Student: How does a small protein grip a site that mixes an exposed strand edge, charged side chains and greasy loops? The target is a PLAT domain-containing protein from an unclassified Bacteroidota, and the binder is a 77-residue minibinder.

Target: MKCLLSILFLASSICAFAQQQLIEKQIEVGMLVKITSCKKGSKSFTSMDMYRKTRIPEGKITIDTLTGDGVFENFFTPGDFDARRLPCGYANKKYKVAALREFDDEKTKETKRVMILYTKDPYTMIWVEFDKAIELKEIEF

Starting binder: MNRFKYSIIMRDRDGRTYDLEIIMADDASTAEAAQENARQRAFHAVKYVLGFDADDDDPDTAGFEILSVSVELVEAA

In silico complex, binder last:
């Protein structure tokens, strides 16, 4: 009886450790990320925005699809997009990571991690506040 | 996989010309081998970079055309 309880306790600890390791896995460009369900009664997600490109950048455009270099500079130029909160219609689908960027938030002095997702609409990309999205369970991978 | 730089000249429906450099991985061992499929790969990549409203991979409905593509190896795996 006592040995069986000890075995069950150890198994539970091992499962929790494995789950924590998956949560802490480093996100990479090219990974698939699933957007989950919106909360009941919501029309949009909290940690994610839909960005729609409104004009083509001028000049030479350089993009590295392996590192995501150039994505922010070519897609997120001020005046080149409209943004709104991501509608719930994007729920329960997988999206490829286009780029990752870290920003220091001057108010909180904390690093904010941003992830950009491609969609099947070439004029639309998804802006994800990564840590908030994980905390709110709005994405999984 | 090796990393190749695709230097692309393309034109949209309005006649505007774009000069693009897109770095992508490919199984090819040389730039010459990567060149064999470069036009199709360039077309796919342009959809993601410039956000053209193209249905699938049909170049006749994509709203742009690839005028030229050249490929160079930039990093061997």
């Amino acid at each position: 009886m006592k040995c069986l309880l000890s075995i069950l306790f150890l198994a539970s600890s091992i499962c929790a450790f494995a789950q924590q390791q998956l949560i802490e896995k480093q996100i990479e460009v090219g990974m698939l990320v699933k957007i989950t369900s919106c909360k009941k009664g919501s029309k949009s997600f909290t940690s994610m925005d839909m960005y729609r490109k409104t004009r083509i950048p001028e000049g030479k455009i350089t993009i590295d699809t392996l590192t995501g270099d150039g994505v922010f500079e070519n897609f997120f130029t001020p005046g080149d997009f409209d943004a709104r909160r991501l509608p719930c219609g994007y729920a329960n689908k997988k999206y490829k990571v286009a780029a990752l960027r870290e920003f220091d938030d001057e108010k909180t002095k904390e690093t904010k991690r941003v992830m950009i997702l491609y969609t099947k609409d070439p004029y639309t990309m998804i802006w994800v506040e990564f840590d908030k999205a994980i905390e709110l369970k709005e994405i999984e991978f | 996989m090796n990393r190749f730089k695709y230097s692309i000249i393309m034109r949209d429906r309005d006649g505007r010309t774009y000069d693009l450099e897109i770095i992508m991985a490919d199984d090819a061992s040389t730039a010459e081998a990567a060149q064999e499929n470069a036009r199709q790969r360039a077309f796919h990549a342009v959809k993601y970079v410039l956000g053209f409203d193209a249905d699938d991979d049909d170049p006749d409905t994509a709203g742009f055309e690839i005028l030229s593509v050249s490929v160079e190896l930039v990093e061997a795996a």

Tutor: A strand edge needs hydrogen-bond partners, charges favor their opposites, and nonpolar surfaces favor burial. Here the binder's second strand pairs with target I61, I63 and T65, while its helix lies against target I63 and Y118. Every structure and outcome we discuss is computed by a model, with nothing measured in a lab.

Student: With that design as the baseline, what do the binder swaps D19->Y and E21->L do?

Tutor: The predicted effect is negative. Both acidic residues originally lie against target K60, and E21 forms a salt bridge with it. The mutant has no reliable docked structure, so lost charge attraction is only an inference.

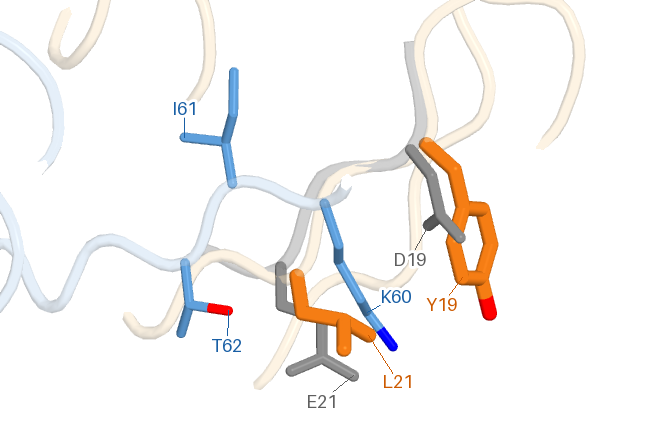
D19->Y and E21->L, overlaid on the earlier pose near target K60, I61 and T62, with old side chains gray, new ones orange and target residues blue. The close-ups each come from a single predicted structure, whose polar contacts are dashed; the description keeps to bonds found in a majority of the models.

Student: What about L20->R with E21->R?

Tutor: That mutant comes out behind, and the model cannot place it confidently. L20 normally rests on target I61. Arginines would put charge beside that greasy side chain and beside the positive target K60, both plausible penalties.

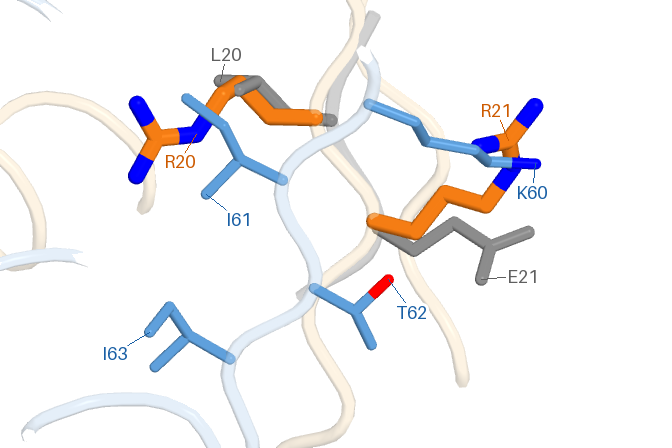
L20->R and E21->R, overlaid on the earlier pose near target K60, I61, T62 and I63.

Student: And E21->K with Y48->A?

Tutor: It is less likely to bind, by the model, and its placement is uncertain. Lysine may repel target K60, while alanine lacks the ring that meets target Y118. Either could matter.

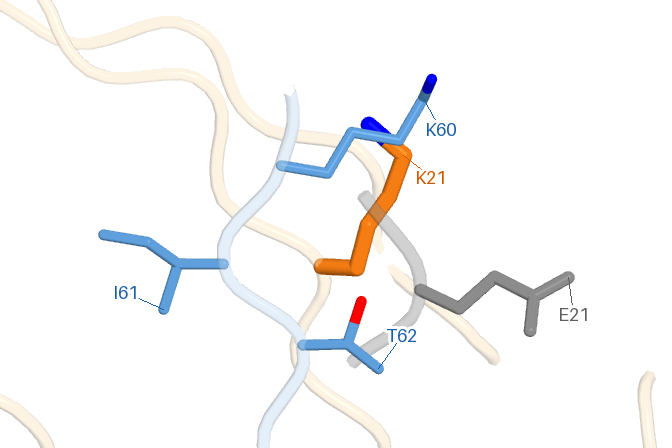
E21->K with target K60, I61 and T62.

Student: How do R3->E and D19->Q fare?

Tutor: They score below the baseline, with no trustworthy pose. R3, on the first strand, forms a salt bridge with target D64, which glutamate would presumably repel. Glutamine also removes a negative charge near target K60.

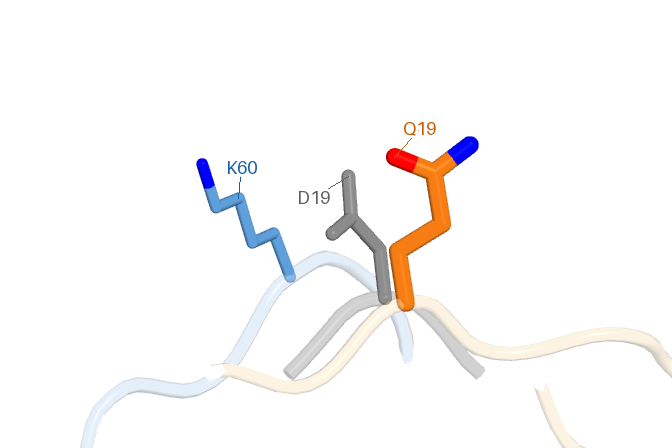
D19->Q with target K60.

Student: What happens with R3->Q and I23->H?

Tutor: The prediction puts them behind, again without a dependable complex. Glutamine cannot form the salt bridge to target D64. I23 bonds through its backbone to target I63 and T65, and histidine may support that strand pairing less well.

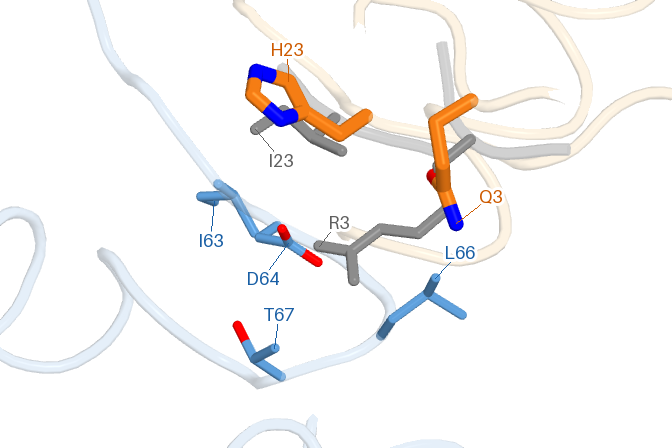
R3->Q and I23->H with target I63, D64, L66 and T67.

Student: What about Y18->W with D19->E?

Tutor: The predicted effect is strongly positive, and this mutant becomes the baseline. On the second strand, Y18 meets only target I56, whereas W18 spreads across I56, P57, I61, P122 and Y123. E19 keeps the aspartate's contacts. The larger ring burying nonpolar surface is the likely explanation, though the swaps arrive together.

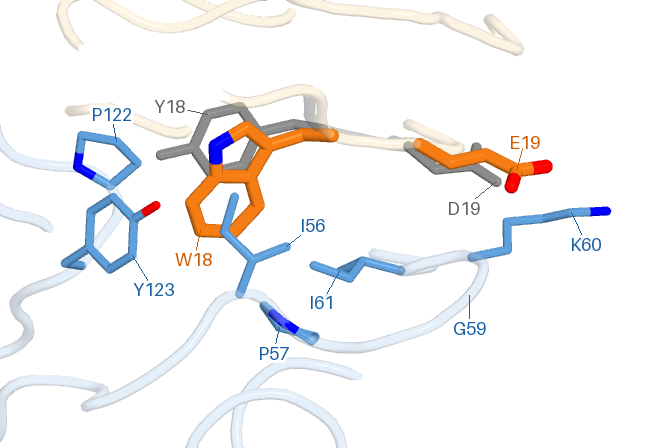
Y18->W and D19->E, with the old binder overlaid on the new pose, near target I56, P57, K60, I61, P122 and Y123.

Student: And R3->S with L50->Q?

Tutor: This mutant scores far below the baseline. S3 loses the salt bridge to target D64 and only grazes L66. In the helix, L50 touches target P122 and bonds to the backbone of K120, but Q50 holds no lasting contact. Both losses may contribute.

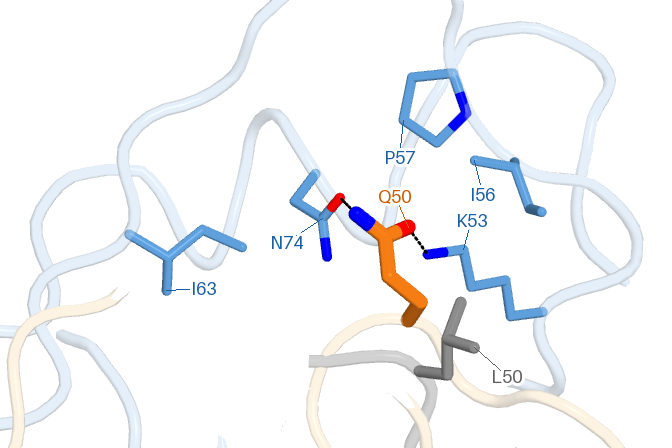
L50->Q, with the old binder overlaid on the new pose, near target I56, P57, I63 and N74.

Student: How about M24->L and Y48->L?

Tutor: They come out ahead in the prediction, and both join the baseline. L24 settles against target T65, which methionine only brushes. Position 48 shifts from target T65 and K96 to Y118. Binder V49 and L50 gain target F75, although W18 and L50 leave P122, and V49 leaves Y118. The helix seems to find a better nonpolar seat.

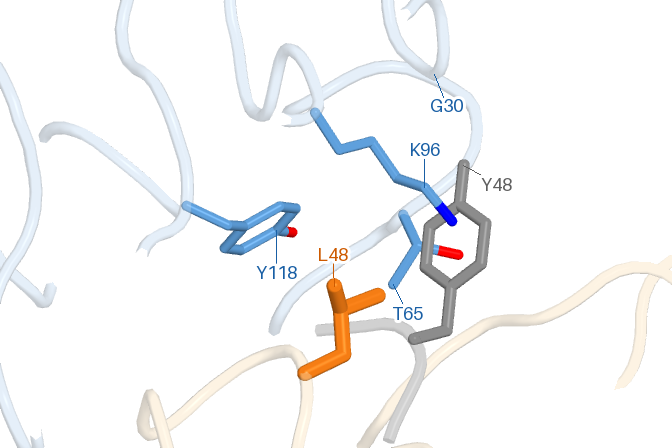
Y48->L with target G30, T65, K96 and Y118.

Student: What do L20->V and E21->S do?

Tutor: They make binding much less likely, by the model. The shorter V20 hardly reaches target I61. S21 keeps the backbone pairing but loses the salt bridge to target K60 and the hydrogen bond to T62. Despite new contacts from binder L50 and D53, this suggests that the strand needs its side chains too.

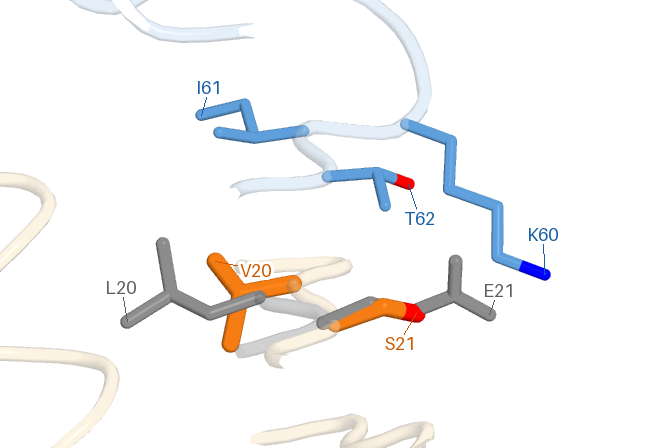
L20->V and E21->S with target K60, I61 and T62.

Student: And R3->V with I23->A?

Tutor: The predicted effect is strongly negative. V3 still touches target L66 but cannot pair with the charge of D64. A23 preserves the isoleucine's contacts, yet binder V49 and L50 leave target F75. The missing charge or a less well supported strand could be responsible.

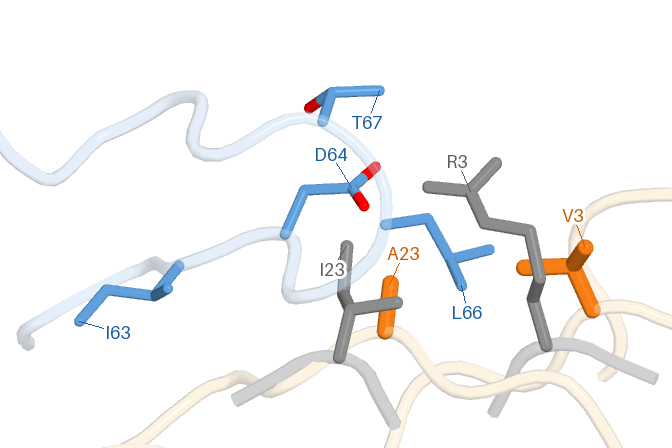
R3->V and I23->A with target I63, D64, L66 and T67.

Student: What about L48->M and L50->V?

Tutor: That pair falls far behind in the prediction. M48 trades target Y118 for T65 and K96. V50 touches target P122 but gives up F75 and the backbone bond to Y123, and binder G51 loses its bond to target D121. Side-chain shape seems to matter here, since both replacements are still nonpolar.

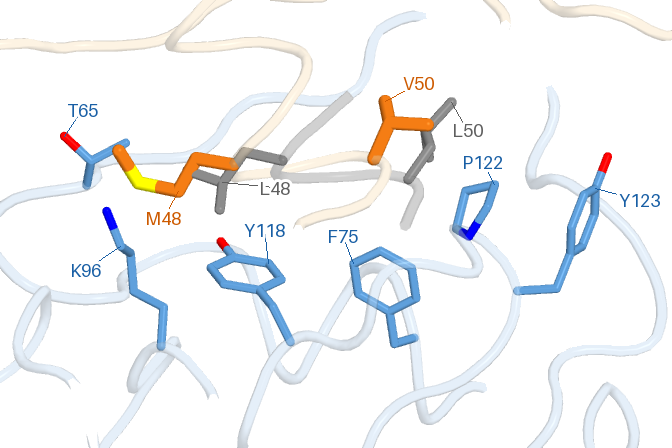
L48->M and L50->V with target T65, F75, K96, Y118, P122 and Y123.

Student: How do I23->V and D53->N turn out?

Tutor: They score far below the baseline. V23 keeps the strand bonds, and position 53, in the loop after the helix, skims target K120 either way. The contacts do not explain this result, though lost attraction to that lysine is possible.

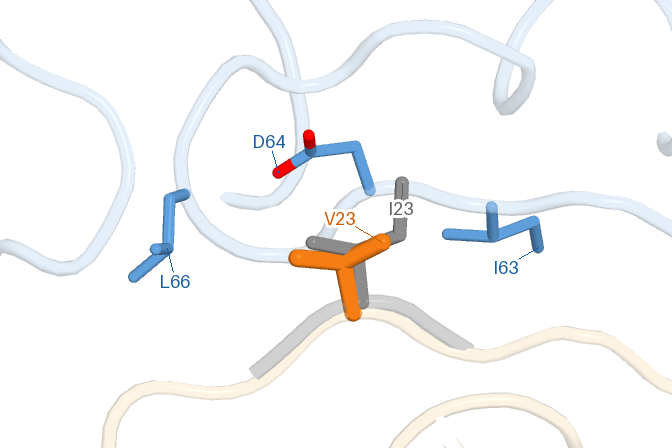
I23->V with target I63, D64 and L66.

Student: And R3->K with E19->D?

Tutor: This mutant is more likely to bind, by the model, so it becomes the baseline. K3 retains target D64 and L66, while the restored D19 retains K60 and the backbone bond to I61. Both charges are conserved, and the contacts offer no reason for the gain.

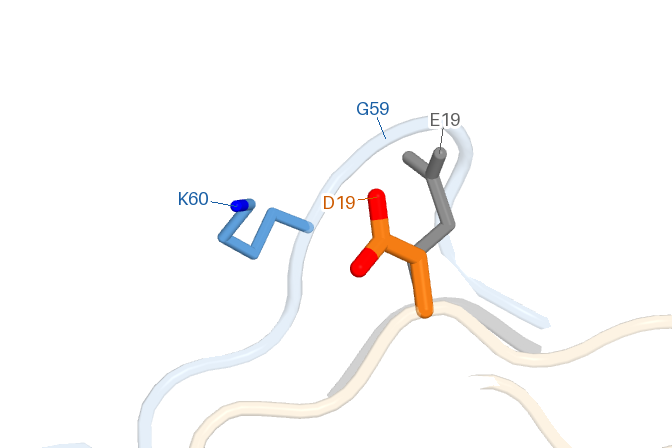
E19->D with target G59 and K60.

Student: What happens with K3->A and L48->T?

Tutor: The prediction puts them far behind. A3 loses the salt bridge to target D64, and T48 scarcely reaches target Y118. Binder V49 and L50 also lose target F75. The smaller side chains probably weaken both the charge pairing and the helix packing.

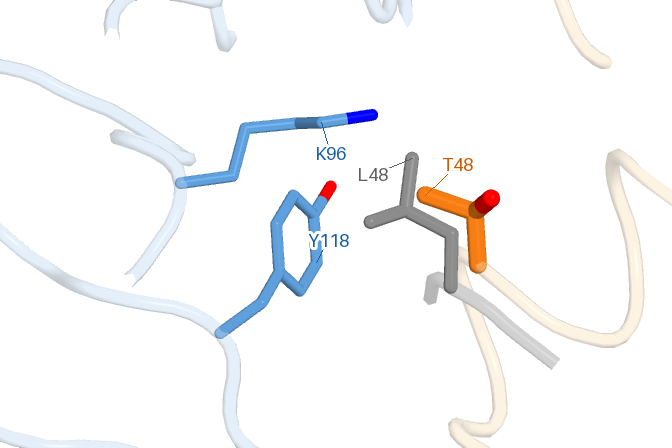
L48->T with target K96 and Y118.

Student: What about R16->V and D53->Q?

Tutor: Their predicted effect is large and negative. On the second strand, V16 keeps target I56 but lacks the arginine's hydrogen bond to Y123, and binder D12 loses its bond to that tyrosine too. Q53 still meets target K120, now without a charge. Either polar loss could count, as could the helix leaving target F75.

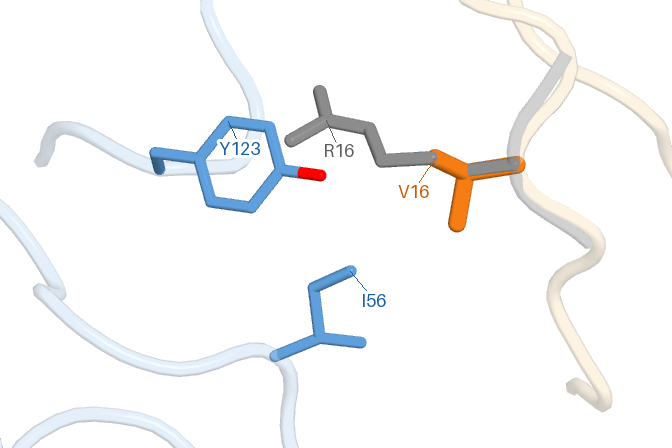
R16->V, with the old binder overlaid on the new pose, near target I56 and Y123.

Student: And K3->R with D53->S?

Tutor: The mutant scores far below the baseline. R3 makes the same contacts as lysine, while S53 no longer holds target K120. That hints at a role for the aspartate, but arginine is also the residue replaced in an earlier gain, so the blame is unsettled.

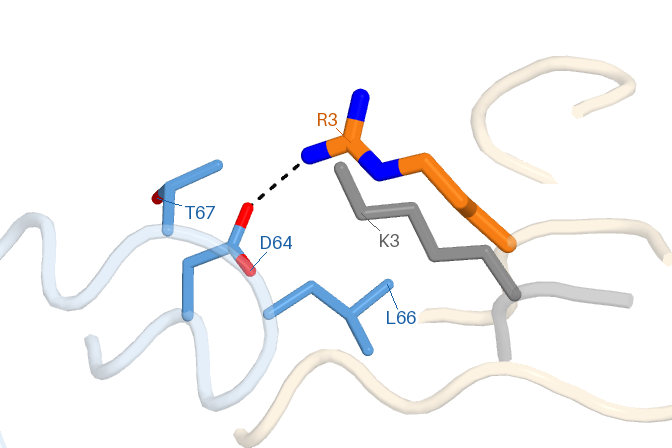
K3->R with target D64, L66 and T67.

Student: How do E21->L and G51->L fare?

Tutor: Binding becomes much less likely, by the model. L21 keeps the strand pairing but loses the salt bridge to target K60 and the hydrogen bond to T62. In the loop, L51 loses glycine's backbone bond to target D121. Glycine may allow a turn that leucine strains.

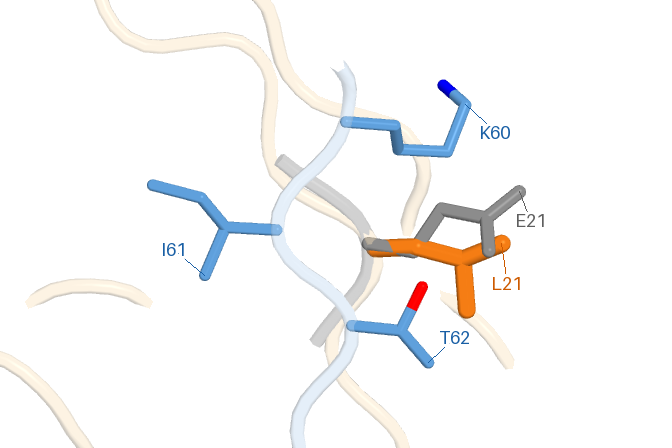
E21->L with target K60, I61 and T62.

Student: What about L50->F with G51->D?

Tutor: They come out far behind in the prediction. F50 touches target P122 instead of F75 and loses the backbone bond to Y123. D51 loses the bond to target D121, and binder L48 leaves target Y118. Extra bulk at either position may unseat the helix end.

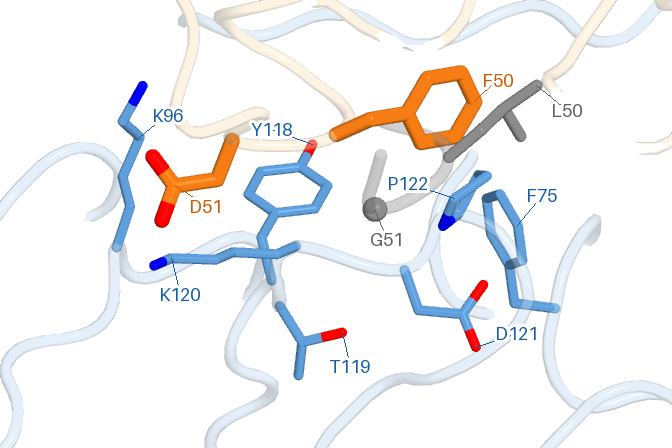
L50->F and G51->D with target F75, Y118, T119, K120, D121 and P122.

Student: And I23->V with L24->K?

Tutor: The predicted effect is negative. V23 again keeps the strand bonds, but K24 makes only glancing contact with target T65, where leucine sits snugly. The helix also moves off target Y118 and F75 toward P122. Looser packing is a plausible cause, though neither swap is isolated.

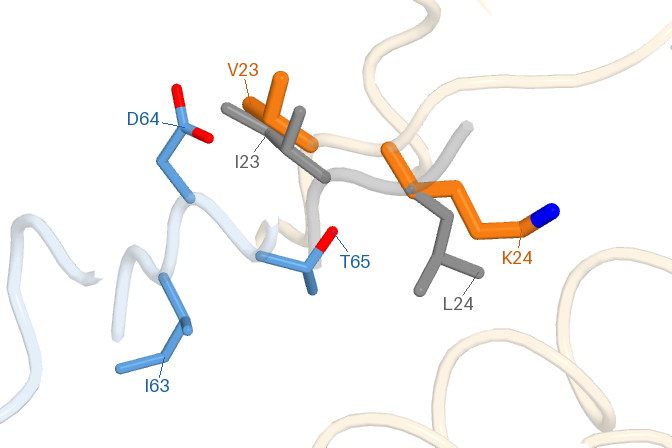
I23->V and L24->K with target I63, D64 and T65.

Student: Which design is best overall?

Tutor: The baseline carrying R3->K, Y18->W, M24->L and Y48->L, with position 19 back at aspartate. It scores far above the start, and its predicted interface is confident.

Final binder: MNKFKYSIIMRDRDGRTWDLEIILADDASTAEAAQENARQRAFHAVKLVLGFDADDDDPDTAGFEILSVSVELVEAA

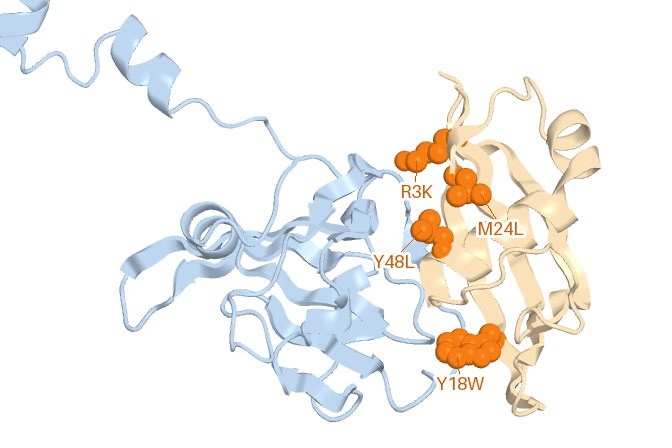
The final complex, with the target pale blue, the binder pale orange and side chains that differ from the start as orange spheres.

Student: So what does this target want from a binder?

Tutor: Because the swaps come in pairs, each preference is an inference. The predictions favor a strand whose positions 19, 21 and 23 pair with the backbone of target I61, I63 and T65. Around it they favor complementary charges: binder D19 and E21 by target K60, a positive residue at 3, best seen with lysine, by target D64, and perhaps binder D53 by target K120.

They also favor a large aromatic at binder position 18 over target I56, I61 and Y123, with binder D12 and R16 hydrogen bonding to that tyrosine. Leucines suit binder positions 20, 24, 48 and 50, facing target I61, T65, Y118 and F75 respectively, alongside isoleucine at 23 and glycine at 51. The predictions argue against neutralizing or reversing those charges, shortening the nonpolar side chains or making them polar, and adding bulk where the helix turns into the loop.